# Designing a nanobody against a bacterial Hpt domain

The target is a bacterial Hpt domain-containing protein: MDELHWNREFALDQSGNDEEMLKELLELFHSSSGSDLERIKAAVAASDPEGLMQAAHSMKGAAASLGIEGVRSLAEELEKTGRQGGIAATADVARLDALLALAVSLDLR

The starting nanobody, numbered sequentially like the target, is: QVQLVESGGGLVQAGGSLRLSCAASGSISGAFFMGWYRQAPGKQRELVAAIFSDRRTVYADSVKGRFTLSRDNAKNTVYLQMNSLKPEDTAVYYCNVLGGEFYWGQGTQVTVSS

Predicted complex (target, then binder):
Amino acid sequence: MDELHWNREFALDQSGNDEEMLKELLELFHSSSGSDLERIKAAVAASDPEGLMQAAHSMKGAAASLGIEGVRSLAEELEKTGRQGGIAATADVARLDALLALAVSLDLR
Amino acid sequence: QVQLVESGGGLVQAGGSLRLSCAASGSISGAFFMGWYRQAPGKQRELVAAIFSDRRTVYADSVKGRFTLSRDNAKNTVYLQMNSLKPEDTAVYYCNVLGGEFYWGQGTQVTVSS
Repeated sequence: MDELHWNREFALDQSGNDEEMLKELLELFHSSSGSDLERIKAAVAASDPEGLMQAAHSMKGAAASLGIEGVRSLAEELEKTGRQGGIAATADVARLDALLALAVSLDLR
Repeated sequence: QVQLVESGGGLVQAGGSLRLSCAASGSISGAFFMGWYRQAPGKQRELVAAIFSDRRTVYADSVKGRFTLSRDNAKNTVYLQMNSLKPEDTAVYYCNVLGGEFYWGQGTQVTVSS
């Protein structure tokens, strides 16, 4: 099941049609999104809606840049939740974590 | 709605240097990937170099060791220092956010004569 909805054609175009550049960008996405996920978890534990909004916004931008729609869409939902003064549900954070784990394999394809 | 303005292009002899500037107007708080692209006549646009929010950079293999990105936070500006220029670097250079909502402008022309 393709929960990531990865638009590889878009990502390759963003890389300048260079497979090695695409691989490098995906590696940086993995590192960046891992950091943002830690920030999201910390914001939830601290009941910090502004921190949630900012970390989710960061993840949304990185995912959008590489056409990783499943991550972008969920990050957008978490950003909205934080902007409204709320905190993400444990299930949503777990879902995001699972999507990012699936995304690790994108640079092996 | 952030506007990006490229400048610094020109005509230069092979082996020379140019410094391109990309100045942003308005907020770029959501921009995590900023980069330089180039497009030569009859070719696809390629990503030349990009800088991330944590300041890590990537470069196309064809420019590694010759081009350097840098950022001036006070001026909200990203620079591309281009050294040891070759005729193959001739192109229109564009600044953009990777996957962002910025519109492509007219770019800045770099012409390297042999």

All structures and outcomes here come from computation, and none reflects a measured affinity.

## 1. What does arginine do at position 99?

G99R is expected to hurt, so the starting design remains the template, the best design so far and the base for the next mutant. Gly99, in CDR3, only grazes the target's Phe10, Gln14 and Ser65. With arginine there, the binder has no reliable placement. A long, charged side chain may not fit, or the loop may need glycine's flexibility.

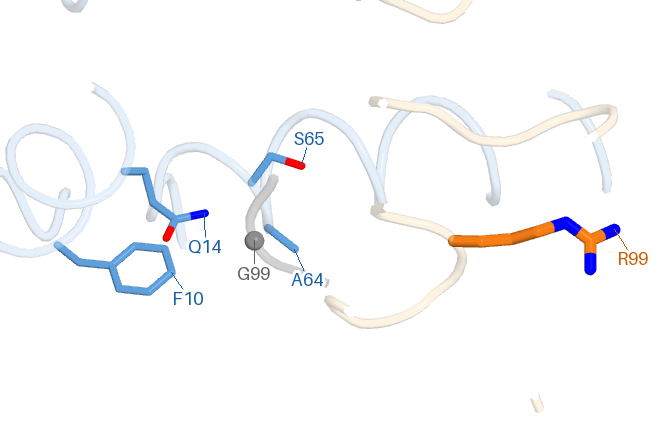
G99R overlaid on the earlier pose, with the old residue in gray, the new in orange and target Phe10, Gln14, Ala64 and Ser65 in blue. These views use one predicted model apiece and draw its polar contacts as dashes; some don't hold up in repeat predictions, and the text doesn't count them.

## 2. How do alanine at 32 and asparagine at 58 fare together?

F32A+V58N is expected to hurt and is dropped. In the template, CDR1's Phe32 lightly brushes the target's His57, Ser58 and Gly61, while CDR2's Val58 rests against the target's Met21, Glu24 and Leu28. The mutant yields no trustworthy pose. Losing a ring or putting a polar amide on a largely greasy patch could each be costly, and the pair cannot tell us which matters.

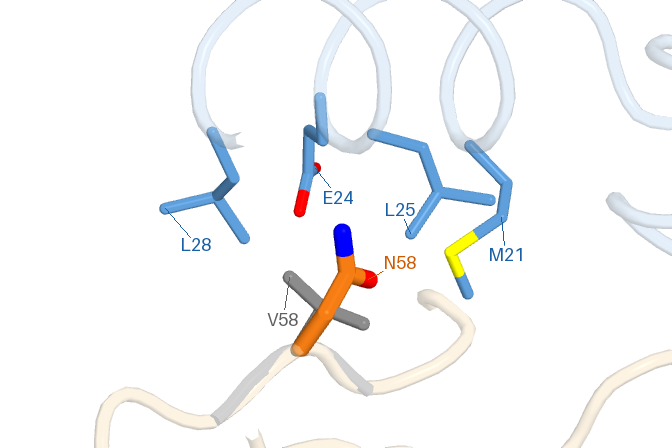
V58N overlaid on the earlier pose, near target Met21, Glu24, Leu25 and Leu28.

## 3. What happens when Arg56 becomes glycine?

R56G is expected to help, and it becomes the template. Arg56, in CDR2, lies against the target's Leu28 and hydrogen bonds to its Ser31, whereas glycine just skims Leu28. The pose shifts, however, and the binder's Phe32, Phe52 and Arg55 gain packing against the target's Gly61, Leu66 and Ser32, respectively. Removing the long, charged side chain may let the neighbors settle more closely.

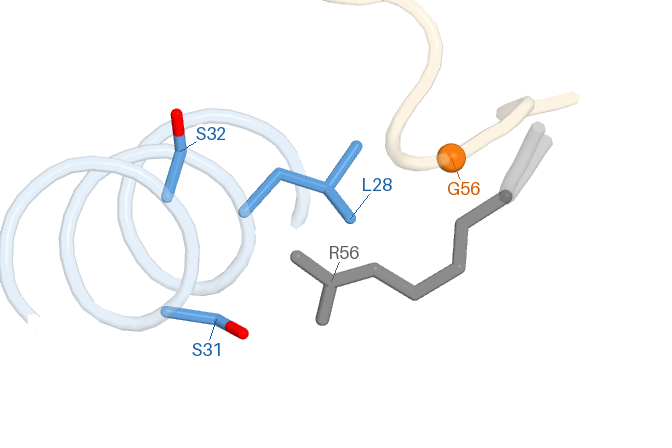
R56G beside target Leu28, Ser31 and Ser32.

## 4. What about aspartate at 59 with methionine at 96?

Y59D+N96M is expected to hurt badly, and neither replacement is kept. Tyr59 in CDR2 has only glancing contact with the target's Met21 and Glu24, as does Asn96 in CDR3 with Gln14. The mutant cannot be placed with confidence. Aspartate might repel Glu24, or either change might disturb the nanobody's own structure, but the light original contacts do not explain so large a loss.

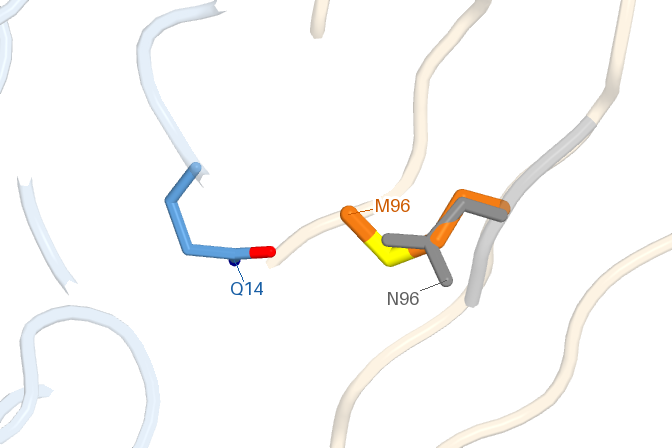
N96M overlaid on the earlier pose, near target Gln14.

## 5. Does it matter whether residue 28 is isoleucine or leucine?

I28L is expected to make little difference, so the template keeps isoleucine. Neither side chain at this CDR1 position touches the target consistently. Rearranging a hydrophobic group away from the interface presumably gives the target nothing new to recognize.

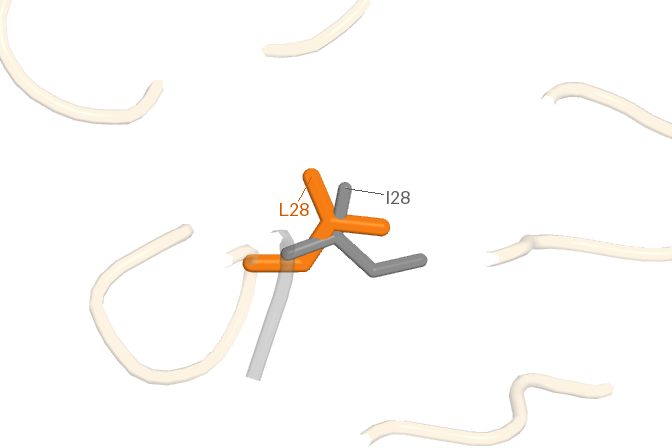
I28L, with no target residue close enough to draw.

## 6. How does alanine compare with Ser53?

No real change is expected from S53A, and it is set aside. Serine at this CDR2 position grazes the target's Ser58, and alanine grazes the target's Ser32 instead. Neither small side chain engages firmly, which suggests that the binder's hydroxyl contributes little here.

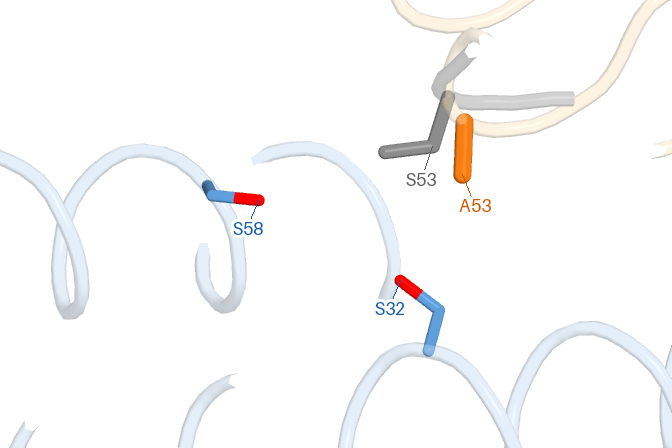
S53A with target Ser32 and Ser58.

## 7. What comes of asparagine at 53 with phenylalanine at 98?

S53N+L98F is expected to help, and both replacements enter the template. Where Ser53 makes only a faint contact, Asn53 hydrogen bonds to the target's Ser32 and Ser58. Its amide reaches farther and can both donate and accept, which suits serine partners. In CDR3, Phe98 lies against the target's Ala64 and Ser65 just as leucine does, though with a broader face. Either or both could account for the gain.

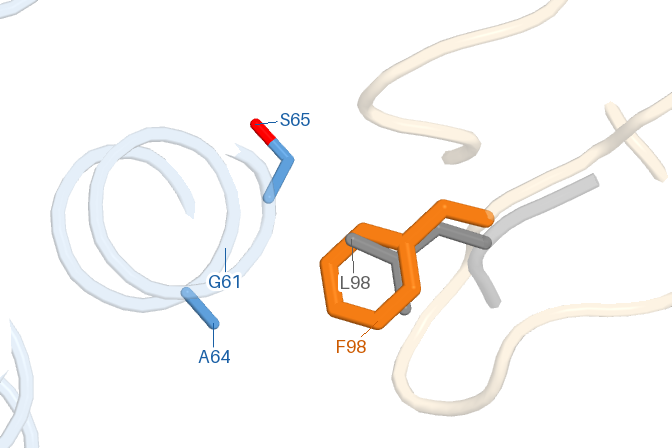
L98F beside target Gly61, Ala64 and Ser65.

## 8. What does methionine do at position 31?

A31M is expected to be roughly neutral and is not carried forward. Like alanine, the longer methionine finds no lasting target contact from this spot in CDR1. Elsewhere, the binder's Arg55 picks up a hydrogen bond to the target's Ser35, with no evident benefit.

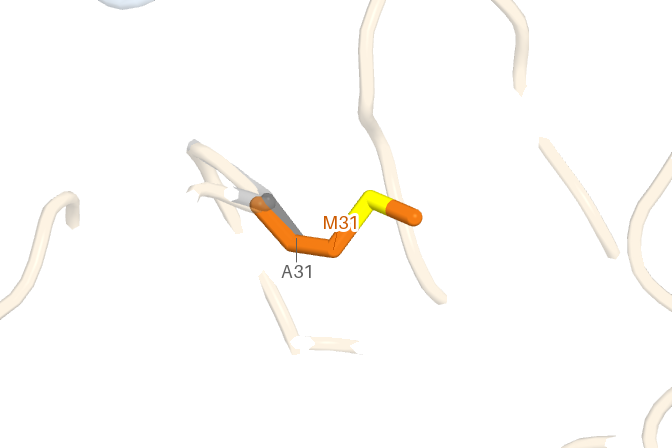
A31M, with no target residue within drawing range.

## 9. What if Val58 is shortened to alanine?

With V58A, the expected binding stays about level, and the template retains valine. Val58 sits against the target's Met21, Leu25 and Leu28, while alanine only brushes those residues and Glu24. Meanwhile, the binder's Phe52 gains contact with the target's Ser32, which may offset the lost hydrophobic packing.

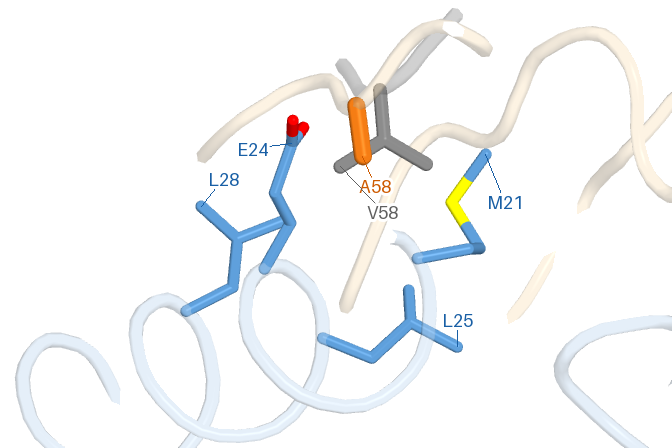
V58A facing target Met21, Glu24, Leu25 and Leu28.

## 10. How does histidine fare at position 96?

N96H is expected neither to help nor to hurt, so asparagine stays. Both polar side chains make only slight contact with the target's Gln14. The binder's Phe102 stops packing against that glutamine at no clear cost. Histidine seems to be an acceptable stand-in at this CDR3 position.

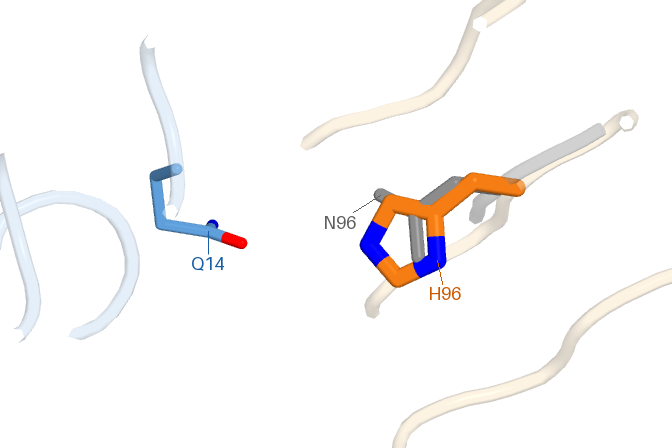
N96H near target Gln14.

## 11. What follows from arginine at 32 with isoleucine at 96?

F32R+N96I is expected to hurt, and the template is unchanged. The binder's Phe32 lies across the target's His57, Ser58 and Gly61, but the mutant adopts a different pose, with Arg32 against the target's Leu28. Ile96 loses even asparagine's light touch on Gln14. A flat ring plausibly suits the exposed helix surface at glycine better than a flexible, charged chain, although isoleucine could also be responsible.

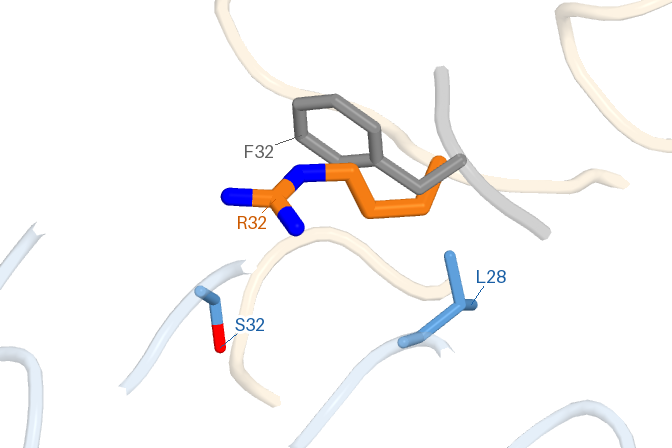
F32R with the old binder overlaid on the new pose, near target Leu28 and Ser32.

## 12. What does a hydroxyl on Phe52 change?

F52Y is expected to leave binding much as it is, and it is not adopted. Phe52, in CDR2, nestles among the target's Leu28, Phe29, Ala62 and Leu66. Tyrosine keeps all of these, adds Leu25, and hydrogen bonds to Ser65 and the backbone of Ala62. The binder's Arg55 also bonds to the target's Ser35. The new bonds may only repay the cost of taking a hydroxyl out of water.

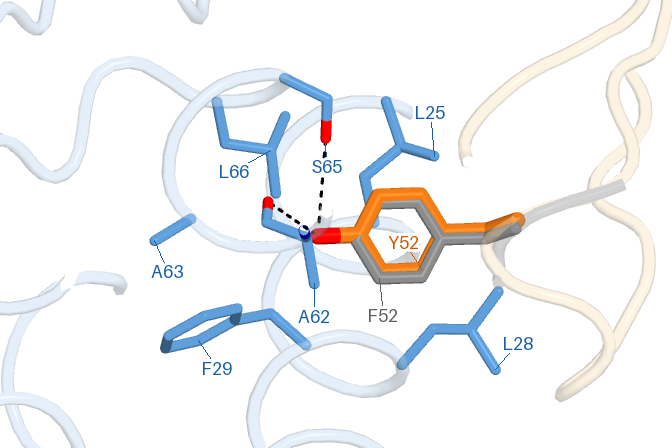
F52Y among target Leu25, Leu28, Phe29, Ala62, Ser65 and Leu66.

## 13. And what does a hydroxyl on Phe33 change?

This replacement, F33Y, is expected to hurt and is discarded. Phe33, in CDR1, presses against the target's Gln14 and Leu25, whereas tyrosine gives up both and rests on Ser65. The hydroxyl gains no hydrogen bond to the target, so it may simply push the ring off a favorable hydrophobic contact.

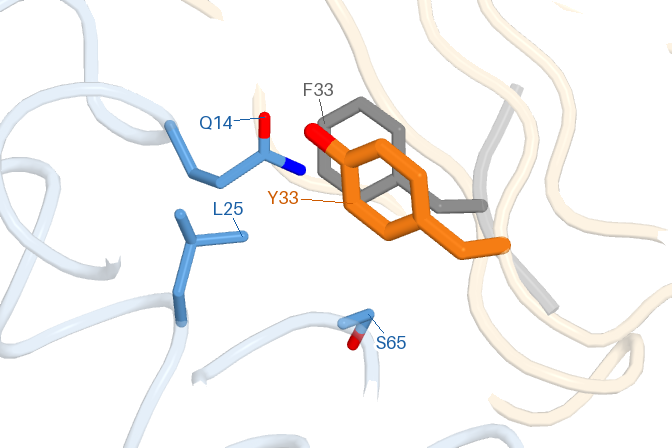
F33Y with target Gln14, Leu25 and Ser65.

## 14. How do tyrosine at 58 and leucine at 96 work together?

V58Y+N96L is expected to hurt severely, so the template stands. Val58 fits against the target's Met21, Leu25 and Leu28, and Asn96 skims Gln14, but the mutant has no dependable pose. Tyrosine may be too bulky for valine's place. All three mutants with a hydrophobic residue at 96 also fare poorly, yet each carries a second replacement, so that pattern is only suggestive.

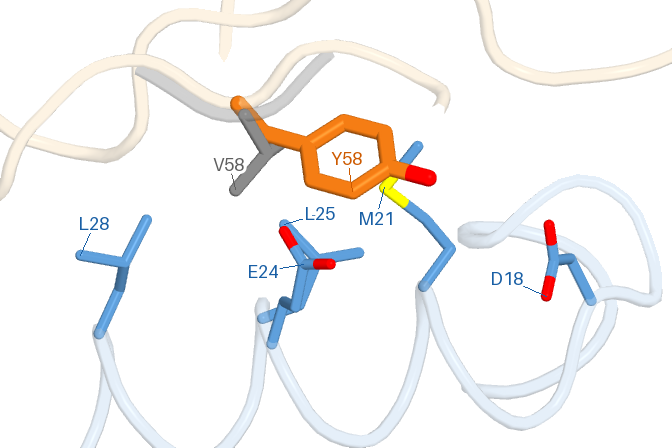
V58Y overlaid on the earlier pose, near target Met21, Glu24, Leu25 and Leu28.

## 15. What happens when Gly56 becomes phenylalanine?

G56F is expected to help, making this mutant the template. Glycine hardly reaches the target's Leu28, while phenylalanine lies against both Leu28 and Ser32. The binder's Phe52 adds contact with Leu25, and its framework Asp61 no longer sits near the like-charged Glu24 of the target, though Arg55 loses its packing on Ser32.

Since glycine outdoes arginine here and phenylalanine outdoes glycine, small size is apparently not the requirement. An uncharged ring probably covers the target's leucine better than either.

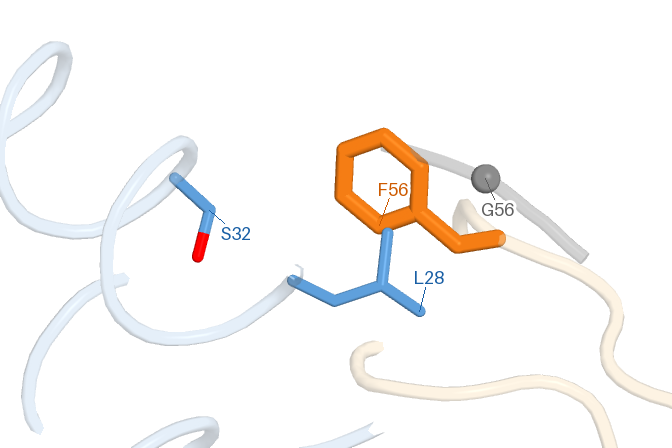
G56F beside target Leu28 and Ser32.

## 16. What does isoleucine do in place of Thr57?

Little is expected to change with T57I, and threonine is retained. Although this CDR2 position lies between two contact residues, neither side chain engages the target steadily. The salt bridge from framework Arg45 to the target's Asp13 disappears without a clear penalty, hinting that it is not essential.

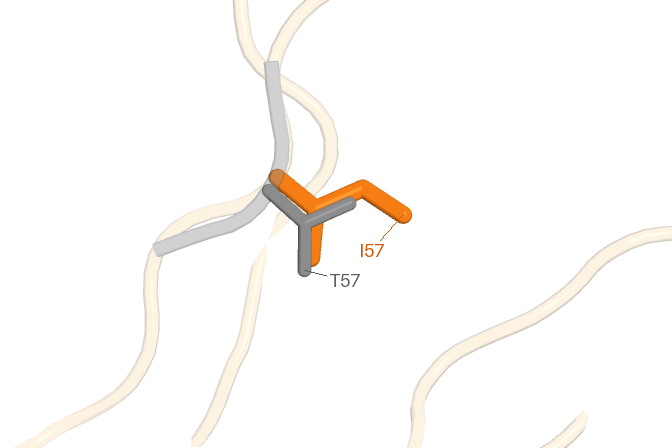
T57I, with no target residue near enough to show.

## 17. How does leucine compare with Phe52?

F52L is expected to hurt a great deal, so phenylalanine stays. The ring touches the target's Leu25, Leu28, Phe29, Ala62, Ser65 and Leu66, of which leucine keeps only Leu28 and Ala62. The damage spreads to CDR1, where Phe32 loses its contact with Ala64 and its backbone hydrogen bond to Ser65, and Phe33 leaves Leu25.

New hydrogen bonds from Asn53 and Arg55 to the target's Ser32 and Ser35, and packing of Phe56 on the target's Ser31, do not compensate. Given that tyrosine is tolerated, this pocket seems to need a large aromatic side chain.

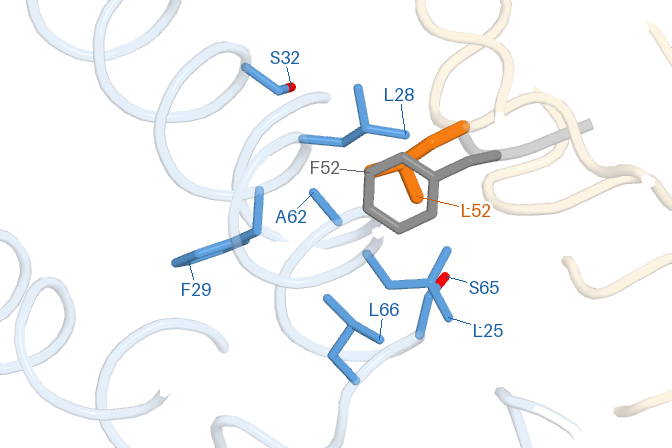
F52L among target Leu25, Leu28, Phe29, Ala62, Ser65 and Leu66.

## 18. How does alanine at 58 fare alongside Phe56?

On this template, V58A is expected to hurt, and valine is kept. Firm contact with the target's Met21 and Leu25 gives way to light touches on these, Glu24 and Leu28. The binder's Phe52 also loses Leu25 and its Phe98 loses Phe10, while Asn53 and Arg55 gain hydrogen bonds to the target's Ser32. The same replacement is neutral in mutant 9, so valine's value appears to depend on its neighbors, perhaps because Phe56 leaves less freedom to adjust.

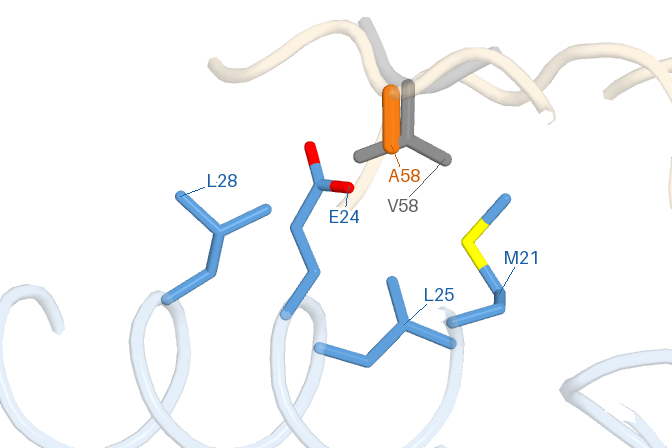
V58A near target Met21, Glu24, Leu25 and Leu28.

## What does this target want from a binder?

The best design overall is mutant 15, which carries S53N+R56F+L98F relative to the start. It is predicted to bind far better than the starting nanobody, with a confidently modelled interface.

Its sequence is: QVQLVESGGGLVQAGGSLRLSCAASGSISGAFFMGWYRQAPGKQRELVAAIFNDRFTVYADSVKGRFTLSRDNAKNTVYLQMNSLKPEDTAVYYCNVFGGEFYWGQGTQVTVSS

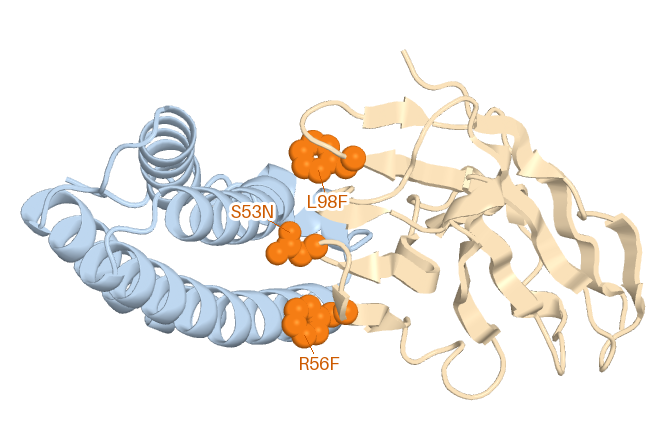
The whole final complex, with the target in pale blue, the binder in pale orange and the side chains that differ from the start as orange spheres.

The predictions favor aromatic coverage of the target's helices. At the center, binder position 52 needs phenylalanine or tyrosine to fill the hollow around the target's Leu25, Leu28, Phe29, Ala62 and Leu66. Phe56 extends the coverage over Leu28, and Phe33 and the compact Val58 share Leu25. The binder's Phe32 lies on the target's His57, Lys60, Gly61 and Ala64, while Phe98 and Phe102 both reach the target's Phe10.

Polar groups work around this core. Asn53 hydrogen bonds to the side chain and backbone of the target's Ser58, although its benefit is never separated from that of Phe98. The framework contributes too, with Tyr37 bonding to the backbone of the target's Gln14 and Leu47 resting on Ser15 and Met21.

The predictions argue against leucine at binder position 52, tyrosine at 33, arginine at 56 or 99, and alanine at 58 once Phe56 is present. Paired replacements cast less certain doubt on removing the ring at 32, asparagine or tyrosine at 58, aspartate at 59 and hydrophobic residues at 96. The changes tried at 28, 31 and 57 offer little, and extra hydrogen bonds do not appear to make up for lost hydrophobic packing.